Q: The target is a PDZ domain-containing protein from Bacillariophyta: MLSMIGTGFSFEDGEQILVSVQKPMGMVLEQDDNESAKIVVTELDPSASAARAGIQVGDVLVAVQNTSVEQVDLDSVLGFIQNGPRVMNLRFQRPQQG

The starting minibinder is: MSKEEVLSRLRNIRRRSEGKVKKGFVSDEFIEEVIREVKSLEVPEKDKEEILRLLEEAIGASQKRKRKLYRGINYHLQKMIMGQ

The predicted pose of the binder on its target:
């Protein structure tokens, strides 16, 4: 019974954010061309469910439905999200504040 | 045309556009293809106005400007793909 966990969890600074987000999510994802191939939130509709769940521009998507997407190309991730249920569990890594 | 088919076509456009942008060259011919494909989507015209305006502005533009406009085009593509 963990009724009070409504956002991501971390042991020190909130580095990882686990959220449930209802479609339409209201975020835009881009993937870097470099070796890291990180999938980053680059735009966010402040009135939509992703923003309400606490996702921020700059967050790095690391898992969808508890499956790592850290080595998955963006097109495949968008297809996975499109074909998934209305409410999806997403995990993000929040960059260090700088 | 089904919602699923519309979204599939949008993802196809996004993928092909990504390829052109990453190679550093986006031809007017390719942009004209995308315009035709977006116009053929069975979605409200309101939802296509922004992306079409950007696409039309890119016709005849320098490659630097096309790439800049394509950031906005990609934004609207993904908004349509995931924001429905």

A: All structures and binding effects discussed here come from computation, not measurement.

Q: In the binder's first helix, Arg14 lies against target Leu74, Asp75 and Leu78, and it and Lys22 form salt bridges to target Asp75 and Asp33, respectively. In the fourth helix, Gln78 hydrogen-bonds to the backbone of target Leu29. Does R14V+K22N+Q78H improve binding?

A: No, predicted binding is worse, and the mutant has no reliable placement. Losing positive charges facing an acidic surface may contribute, as may disturbing the backbone bond. The starting design stays the running best.

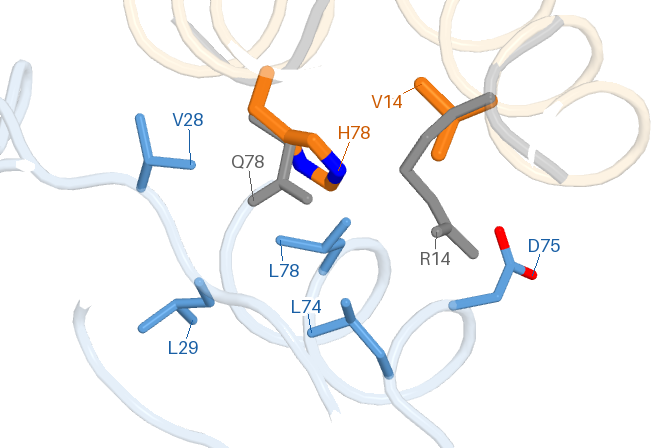
Q78H and R14V overlaid on the earlier pose near target Leu29 and Asp75, with old side chains gray, new ones orange and target residues blue. Each close-up shows one of several predicted models, with close polar atoms joined by dashes; the discussion ignores those that don't recur across predictions.

Q: Binder Tyr75 rests against target Val28 and Glu43. What happens to affinity when it changes along with Lys22 and Gln78, in K22T+Y75P+Q78M?

A: Predicted affinity falls, with no clear binding position. Proline tends to break helices, and methionine cannot replace glutamine's hydrogen bond, though neither swap is tested alone.

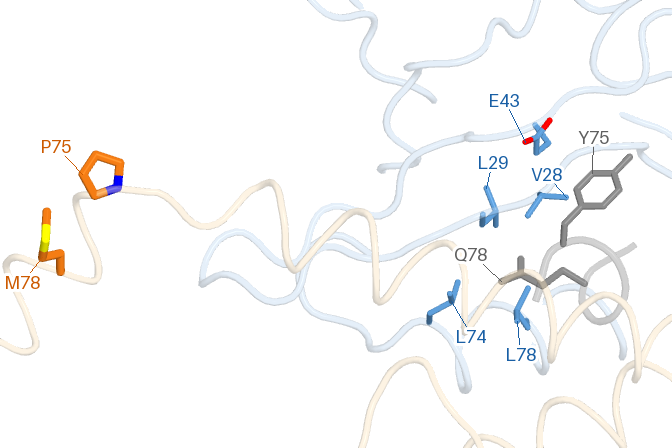
Q78M and Y75P overlaid on the earlier pose near target Val28, Leu29 and Glu43.

Q: Binder Arg15 pairs with target Asp75, Arg71 has no steady partner, and the terminal Gln84 grazes target Pro24. Does binding survive R15E+R71Q+Q84I intact?

A: No, it is predicted to weaken, and the placement becomes uncertain. Glu15 would put a negative charge beside target Asp75, a plausible cause.

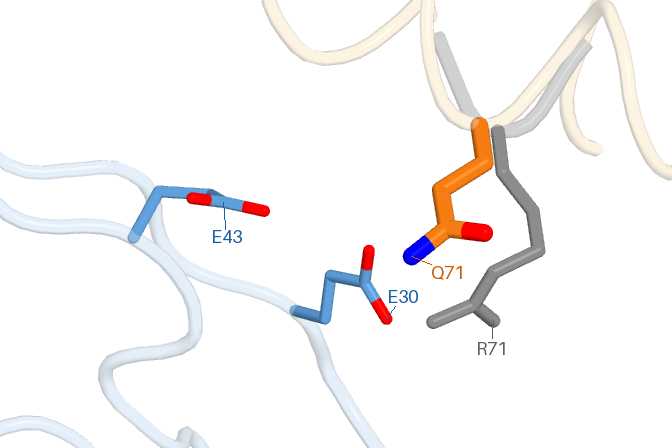
R71Q overlaid on the earlier pose near target Glu30 and Glu43.

Q: I'm worried M80I+Q84N might wreck binding. Binder Met80, in the fourth helix, has no steady target contact, and Gln84 has only that light touch. Should I be?

A: No, the pair should enhance predicted binding, and this becomes the running best. Neither new residue holds the target steadily, but binder Arg11 gains contact with target Leu78, and binder Met82 with target Met27. The benefit may be indirect, through how the helices sit.

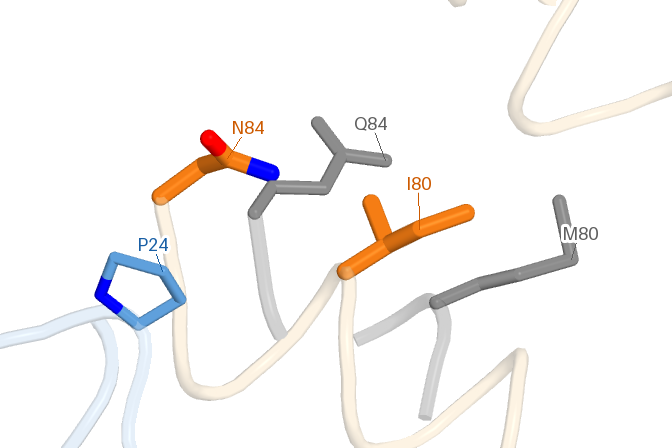
Q84N and M80I, with target Pro24.

Q: Binder Leu7 touches target Gln82. Arg11 meets target Leu78 and Gly79 and hydrogen-bonds to target Gln82. Lys22 binds target Asp33 and the Gln31 backbone. Is L7M+R11M+K22E deleterious?

A: No, it is predicted to be advantageous and is carried forward. Met7 keeps the contact with target Gln82, while Met11 lies against target Asp75 and Leu78, where a flexible nonpolar chain may suit the leucine. The pose shifts: binder Arg14 regains its salt bridge to target Asp75, while binder Gln78 loses target Leu78 and Met82 loses target Met27. Binder Glu18 and Glu22 both end up near the like-charged target Glu30, so the gain may come despite K22E.

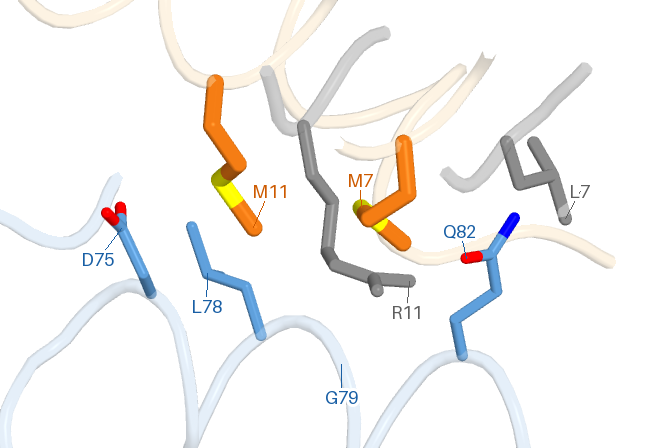
R11M and L7M beside target Asp75, Leu78, Gly79 and Gln82.

Q: Binder Met7 touches target Gln82, Ile81 touches target Leu78, and His76 has no steady partner. Does M7L+H76Y+I81L improve binding?

A: No, predicted binding is far worse, with no dependable pose. The old contacts do not explain so large a loss, particularly as two of the swaps are conservative.

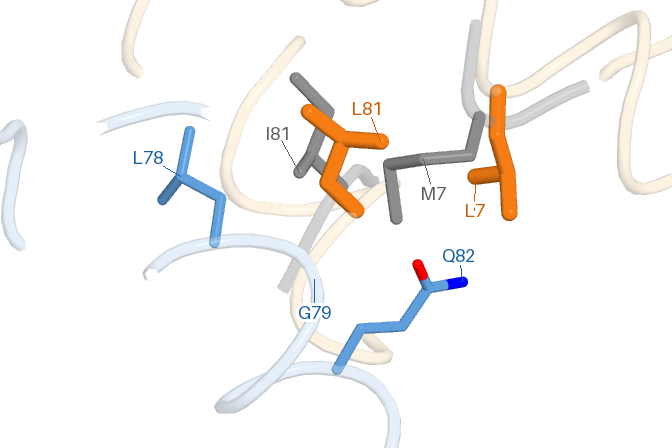
I81L and M7L near target Leu78, Gly79 and Gln82.

Q: Binder Arg14 lies along target Leu74 and Leu78 and pairs with Asp75, while binder Arg71 now pairs with target Glu43. What happens to affinity with R14I+R71N?

A: Predicted affinity falls sharply, and no arrangement is convincing. Isoleucine and asparagine are shorter and uncharged, so the likely cost is losing salt bridges on both contacting helices.

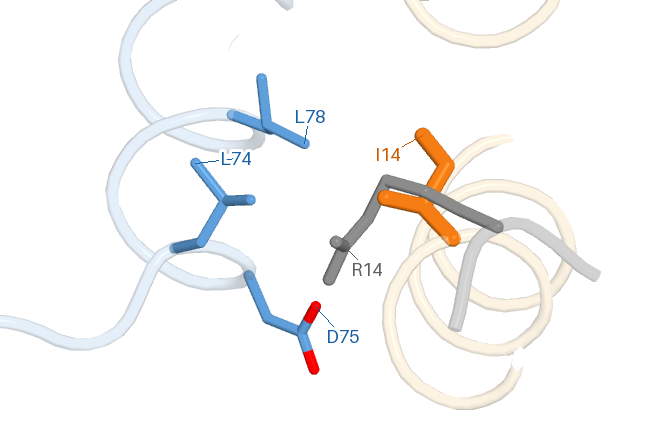
R14I near target Leu74, Asp75 and Leu78.

Q: Binder Met11 and Ile81 both touch target Leu78, and Met7 meets target Gln82. Does binding survive M7L+M11R+I81L intact?

A: No, it weakens greatly in the prediction, leaving the pose unresolved. Arginine occupied position 11 in earlier designs but may fit the shifted interface poorly. M7L and I81L have also appeared in another losing mutant, so the cause remains open.

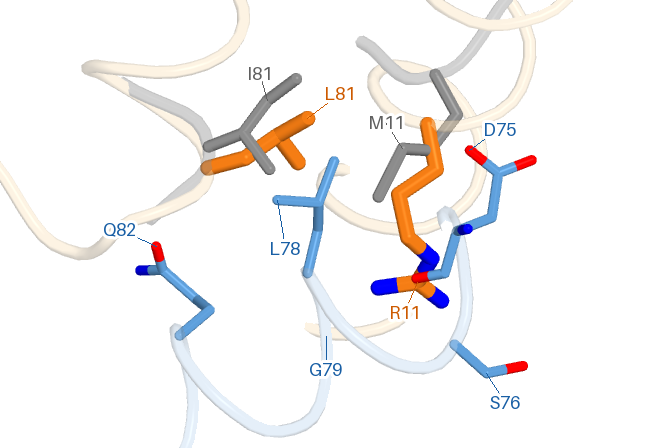
M11R and I81L near target Asp75, Leu78 and Gln82.

Q: Binder Glu45, in the third helix, has no steady target contact, and Asn84 brushes target Lys23, Pro24 and Arg86. Should I worry about E45K+N84Q?

A: Yes, binding is predicted to worsen. Lys45 finds no steady partner, but Gln84 settles against target Lys23 and Pro24 and hydrogen-bonds to the Met25 backbone. Binder Arg71 lies closer against target Glu43, while binder Lys79 loses target Pro24. These contacts do not readily explain the decline, and they show that a new hydrogen bond need not mean a better design.

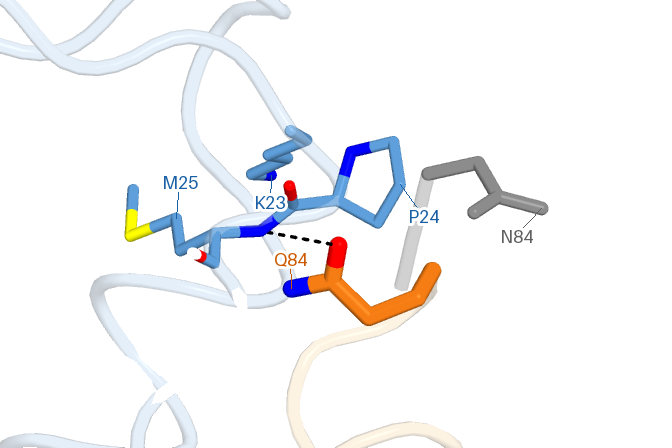
N84Q beside target Lys23, Pro24 and Met25.

Q: Binder Gln78 lies against target Val28 and Leu29, bonding to the latter's backbone, and Asn84 is at the fringe. Is Q78F+N84I deleterious?

A: Yes, strongly so in the prediction, and the binder's position is unclear. Phenylalanine adds bulk and cannot hydrogen-bond to the edge of that target strand, which may matter more than the terminal swap.

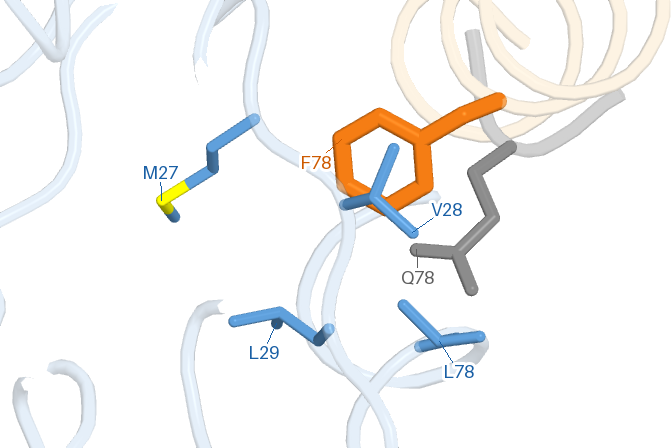
Q78F near target Met27, Val28, Leu29 and Leu78.

Q: Binder Met11 covers target Asp75 and Leu78, Glu18 sits against target Glu30, and Asn84 skims target Pro24. Does M11R+E18Q+N84Q improve binding?

A: No, predicted binding is much worse, without a trustworthy pose. Neutralizing Glu18 should ease repulsion, but any benefit is hidden. Both M11R and N84Q recur from losing mutants, so either could contribute.

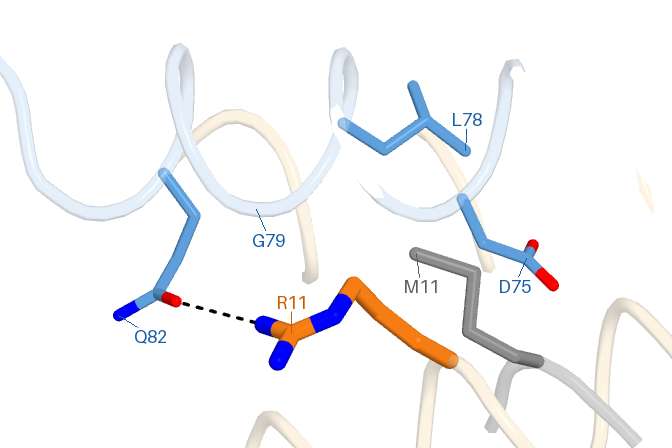
M11R near target Asp75, Leu78, Gly79 and Gln82.

Q: Binder Glu22 is near target Glu30, Met7 touches target Gln82, and Ile81 touches target Leu78. What happens to affinity with M7L+E22K+I81L?

A: Predicted affinity rises, making this the running best. Lys22 hydrogen-bonds to the backbone of target Gln31, Leu7 keeps target Gln82, and Leu81 only grazes target Leu78 and Gln82. Binder Arg71 lies closer against target Glu43, and the binder's Gly83 backbone bonds to target Gln82. Replacing repulsion with a hydrogen bond at position 22 is the likeliest help, though it is not isolated. M7L and I81L are evidently tolerable in this company.

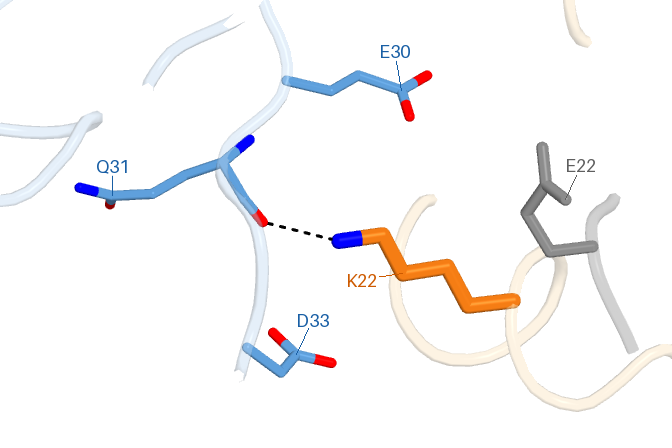
E22K beside target Glu30, Gln31 and Asp33.

Q: Binder Glu18 still adjoins target Glu30. Phe25, in a loop, and Phe30, in the second helix, have no steady target contact. Does binding survive E18Q+F25Y+F30V intact?

A: No, it is predicted to weaken severely, with no settled pose. The phenylalanines may support the binder's own fold, but E18Q has now appeared in two large losses and cannot be cleared.

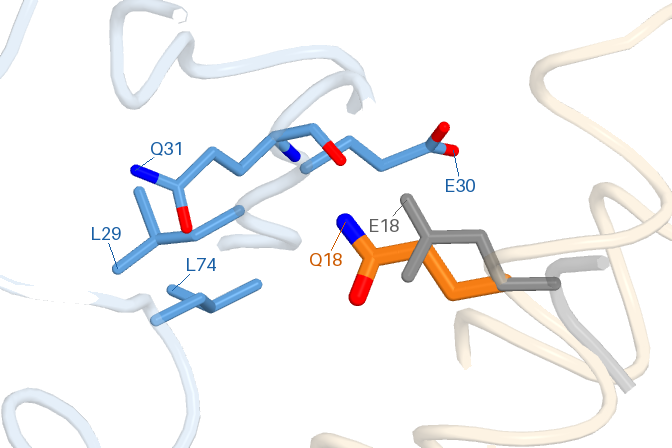
E18Q near target Leu29, Glu30, Gln31 and Leu74.

Q: Binder Met82 nestles among target Met25, Leu29, Leu78 and Ile81, while Arg14 and Arg71 pair with target Asp75 and Glu43. Should I fear R14Q+R71L+M82L?

A: Yes, predicted binding is far worse, and the placement is doubtful. Both salt bridges lose their positive partner, and branched leucine may not reach into the hydrophobic pocket as methionine does.

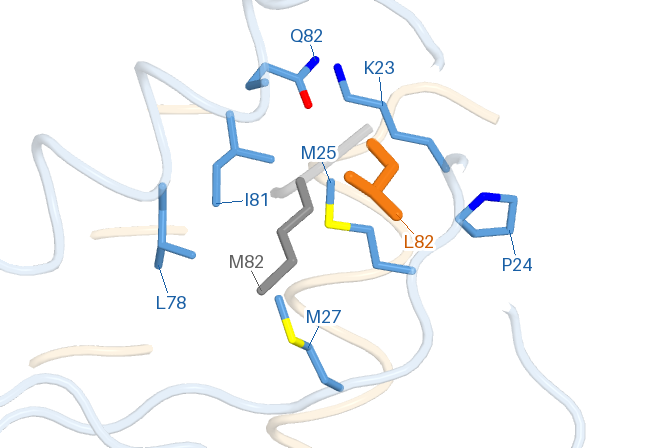
M82L overlaid on the earlier pose near target Met25, Leu78 and Ile81.

Q: Binder Met11 touches target Asp75 and Leu78, Arg15 pairs with that aspartate, and Gln78 bonds to the target Leu29 backbone. Is M11R+R15N+Q78D deleterious?

A: Yes, heavily so by prediction, and no firm pose emerges. Asn15 cannot make a salt bridge, and Asp78 would bring a shorter, charged side chain against a largely nonpolar strand. M11R is again a suspect.

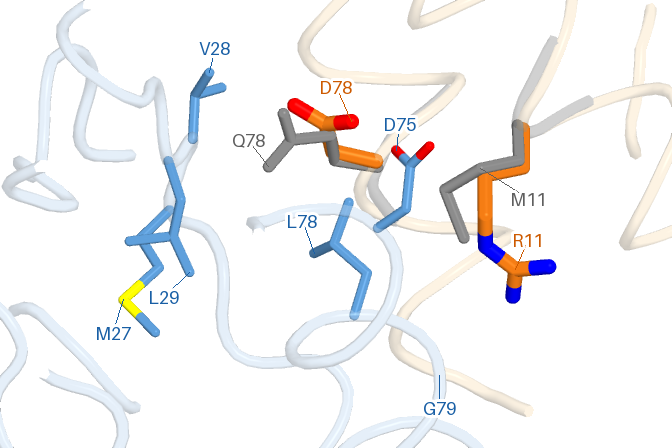
Q78D and M11R overlaid on the earlier pose near target Leu29, Asp75 and Leu78.

Q: Binder Arg71 holds target Glu43, Gln78 holds the target Leu29 backbone, and Leu81 brushes target Leu78 and Gln82. Does R71K+Q78I+L81A improve binding?

A: No, predicted binding is much worse, with the complex poorly defined. Lysine keeps the charge, so suspicion falls more on isoleucine's inability to make the backbone bond, or on the space alanine leaves.

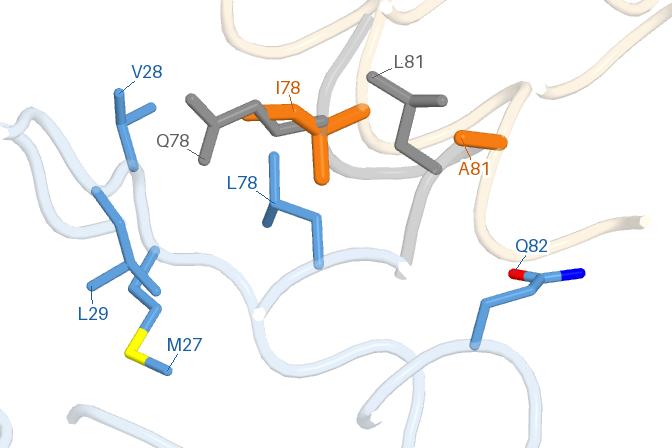
Q78I and L81A overlaid on the earlier pose near target Val28, Leu29 and Leu78.

Q: Binder Arg14 and Arg15 both pair with target Asp75, and Asn84 skims target Lys23 and Pro24. What happens to affinity with R14I+R15K+N84D?

A: Predicted affinity drops steeply, and the pose is unreliable. As in the earlier R14I mutant, isoleucine could touch the target's leucines but cannot pair with its aspartate. Lysine at 15 does not rescue this combination.

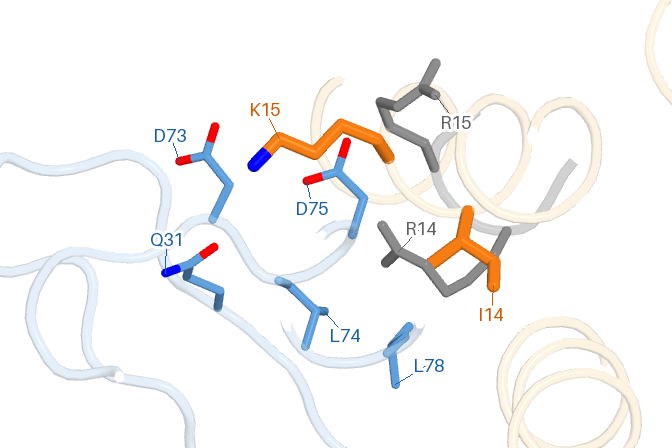
R15K and R14I near target Leu74, Asp75 and Leu78.

Q: Binder Leu7 meets target Gln82, Glu18 meets target Glu30, and Arg71 pairs with target Glu43. Does binding survive L7F+E18N+R71M intact?

A: No, a large loss is predicted, with no credible placement. Met71 gives up the salt bridge, and phenylalanine may crowd a site that accepts leucine or methionine. The part played by Asn18 is unknown.

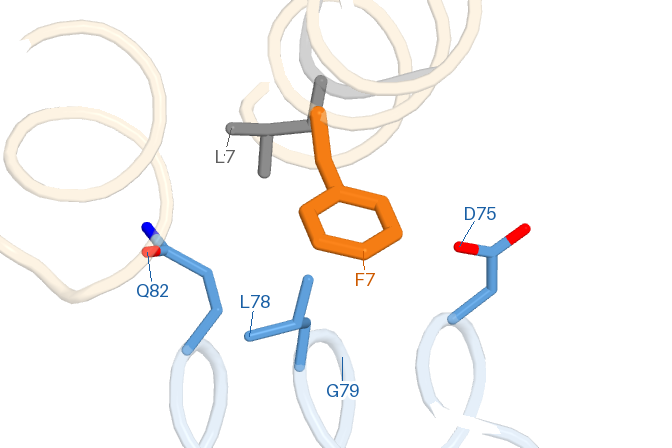
L7F near target Asp75, Leu78, Gly79 and Gln82.

Q: Which design is best overall?

A: The one reached by M7L+E22K+I81L, predicted to be far better than the start and to have a confidently modelled interface. With positions 7 and 22 restored, its net swaps are R11M+M80I+I81L+Q84N: MSKEEVLSRLMNIRRRSEGKVKKGFVSDEFIEEVIREVKSLEVPEKDKEEILRLLEEAIGASQKRKRKLYRGINYHLQKILMGN

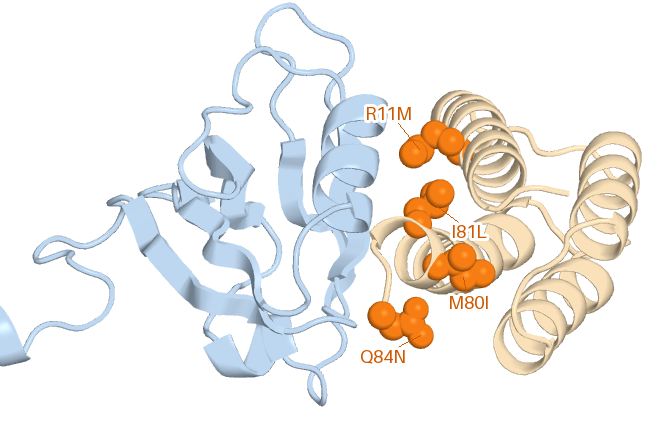
The final complex, with the target pale blue, the binder pale orange and side chains that differ from the start as orange spheres.

Q: What does this target want from a binder?

A: The predictions favor two helices that combine nonpolar contact with positive charges facing the target's acidic residues. On the first helix, that means leucine or methionine at 7 against target Gln82, methionine at 11 over target Leu78, arginines at 14 and 15 for target Asp75, and lysine at 22 for the target Gln31 backbone.

On the fourth helix, they favor arginine at 71 for target Glu43, and tyrosine at 75 lying over target Val28 and hydrogen-bonding to target Asp45. Glutamine at 78 bonds to the target Leu29 backbone, Lys79 rests against target Pro24, and methionine at 82 fills the hydrophobic pocket.

They disfavor stripping those positive charges, replacing Gln78, putting proline in the helix, or returning arginine to 11. Mutants that neutralize binder Glu18 also fare badly, despite its like-charged neighbor. Every mutant combines swaps, so these preferences for individual positions remain inferences.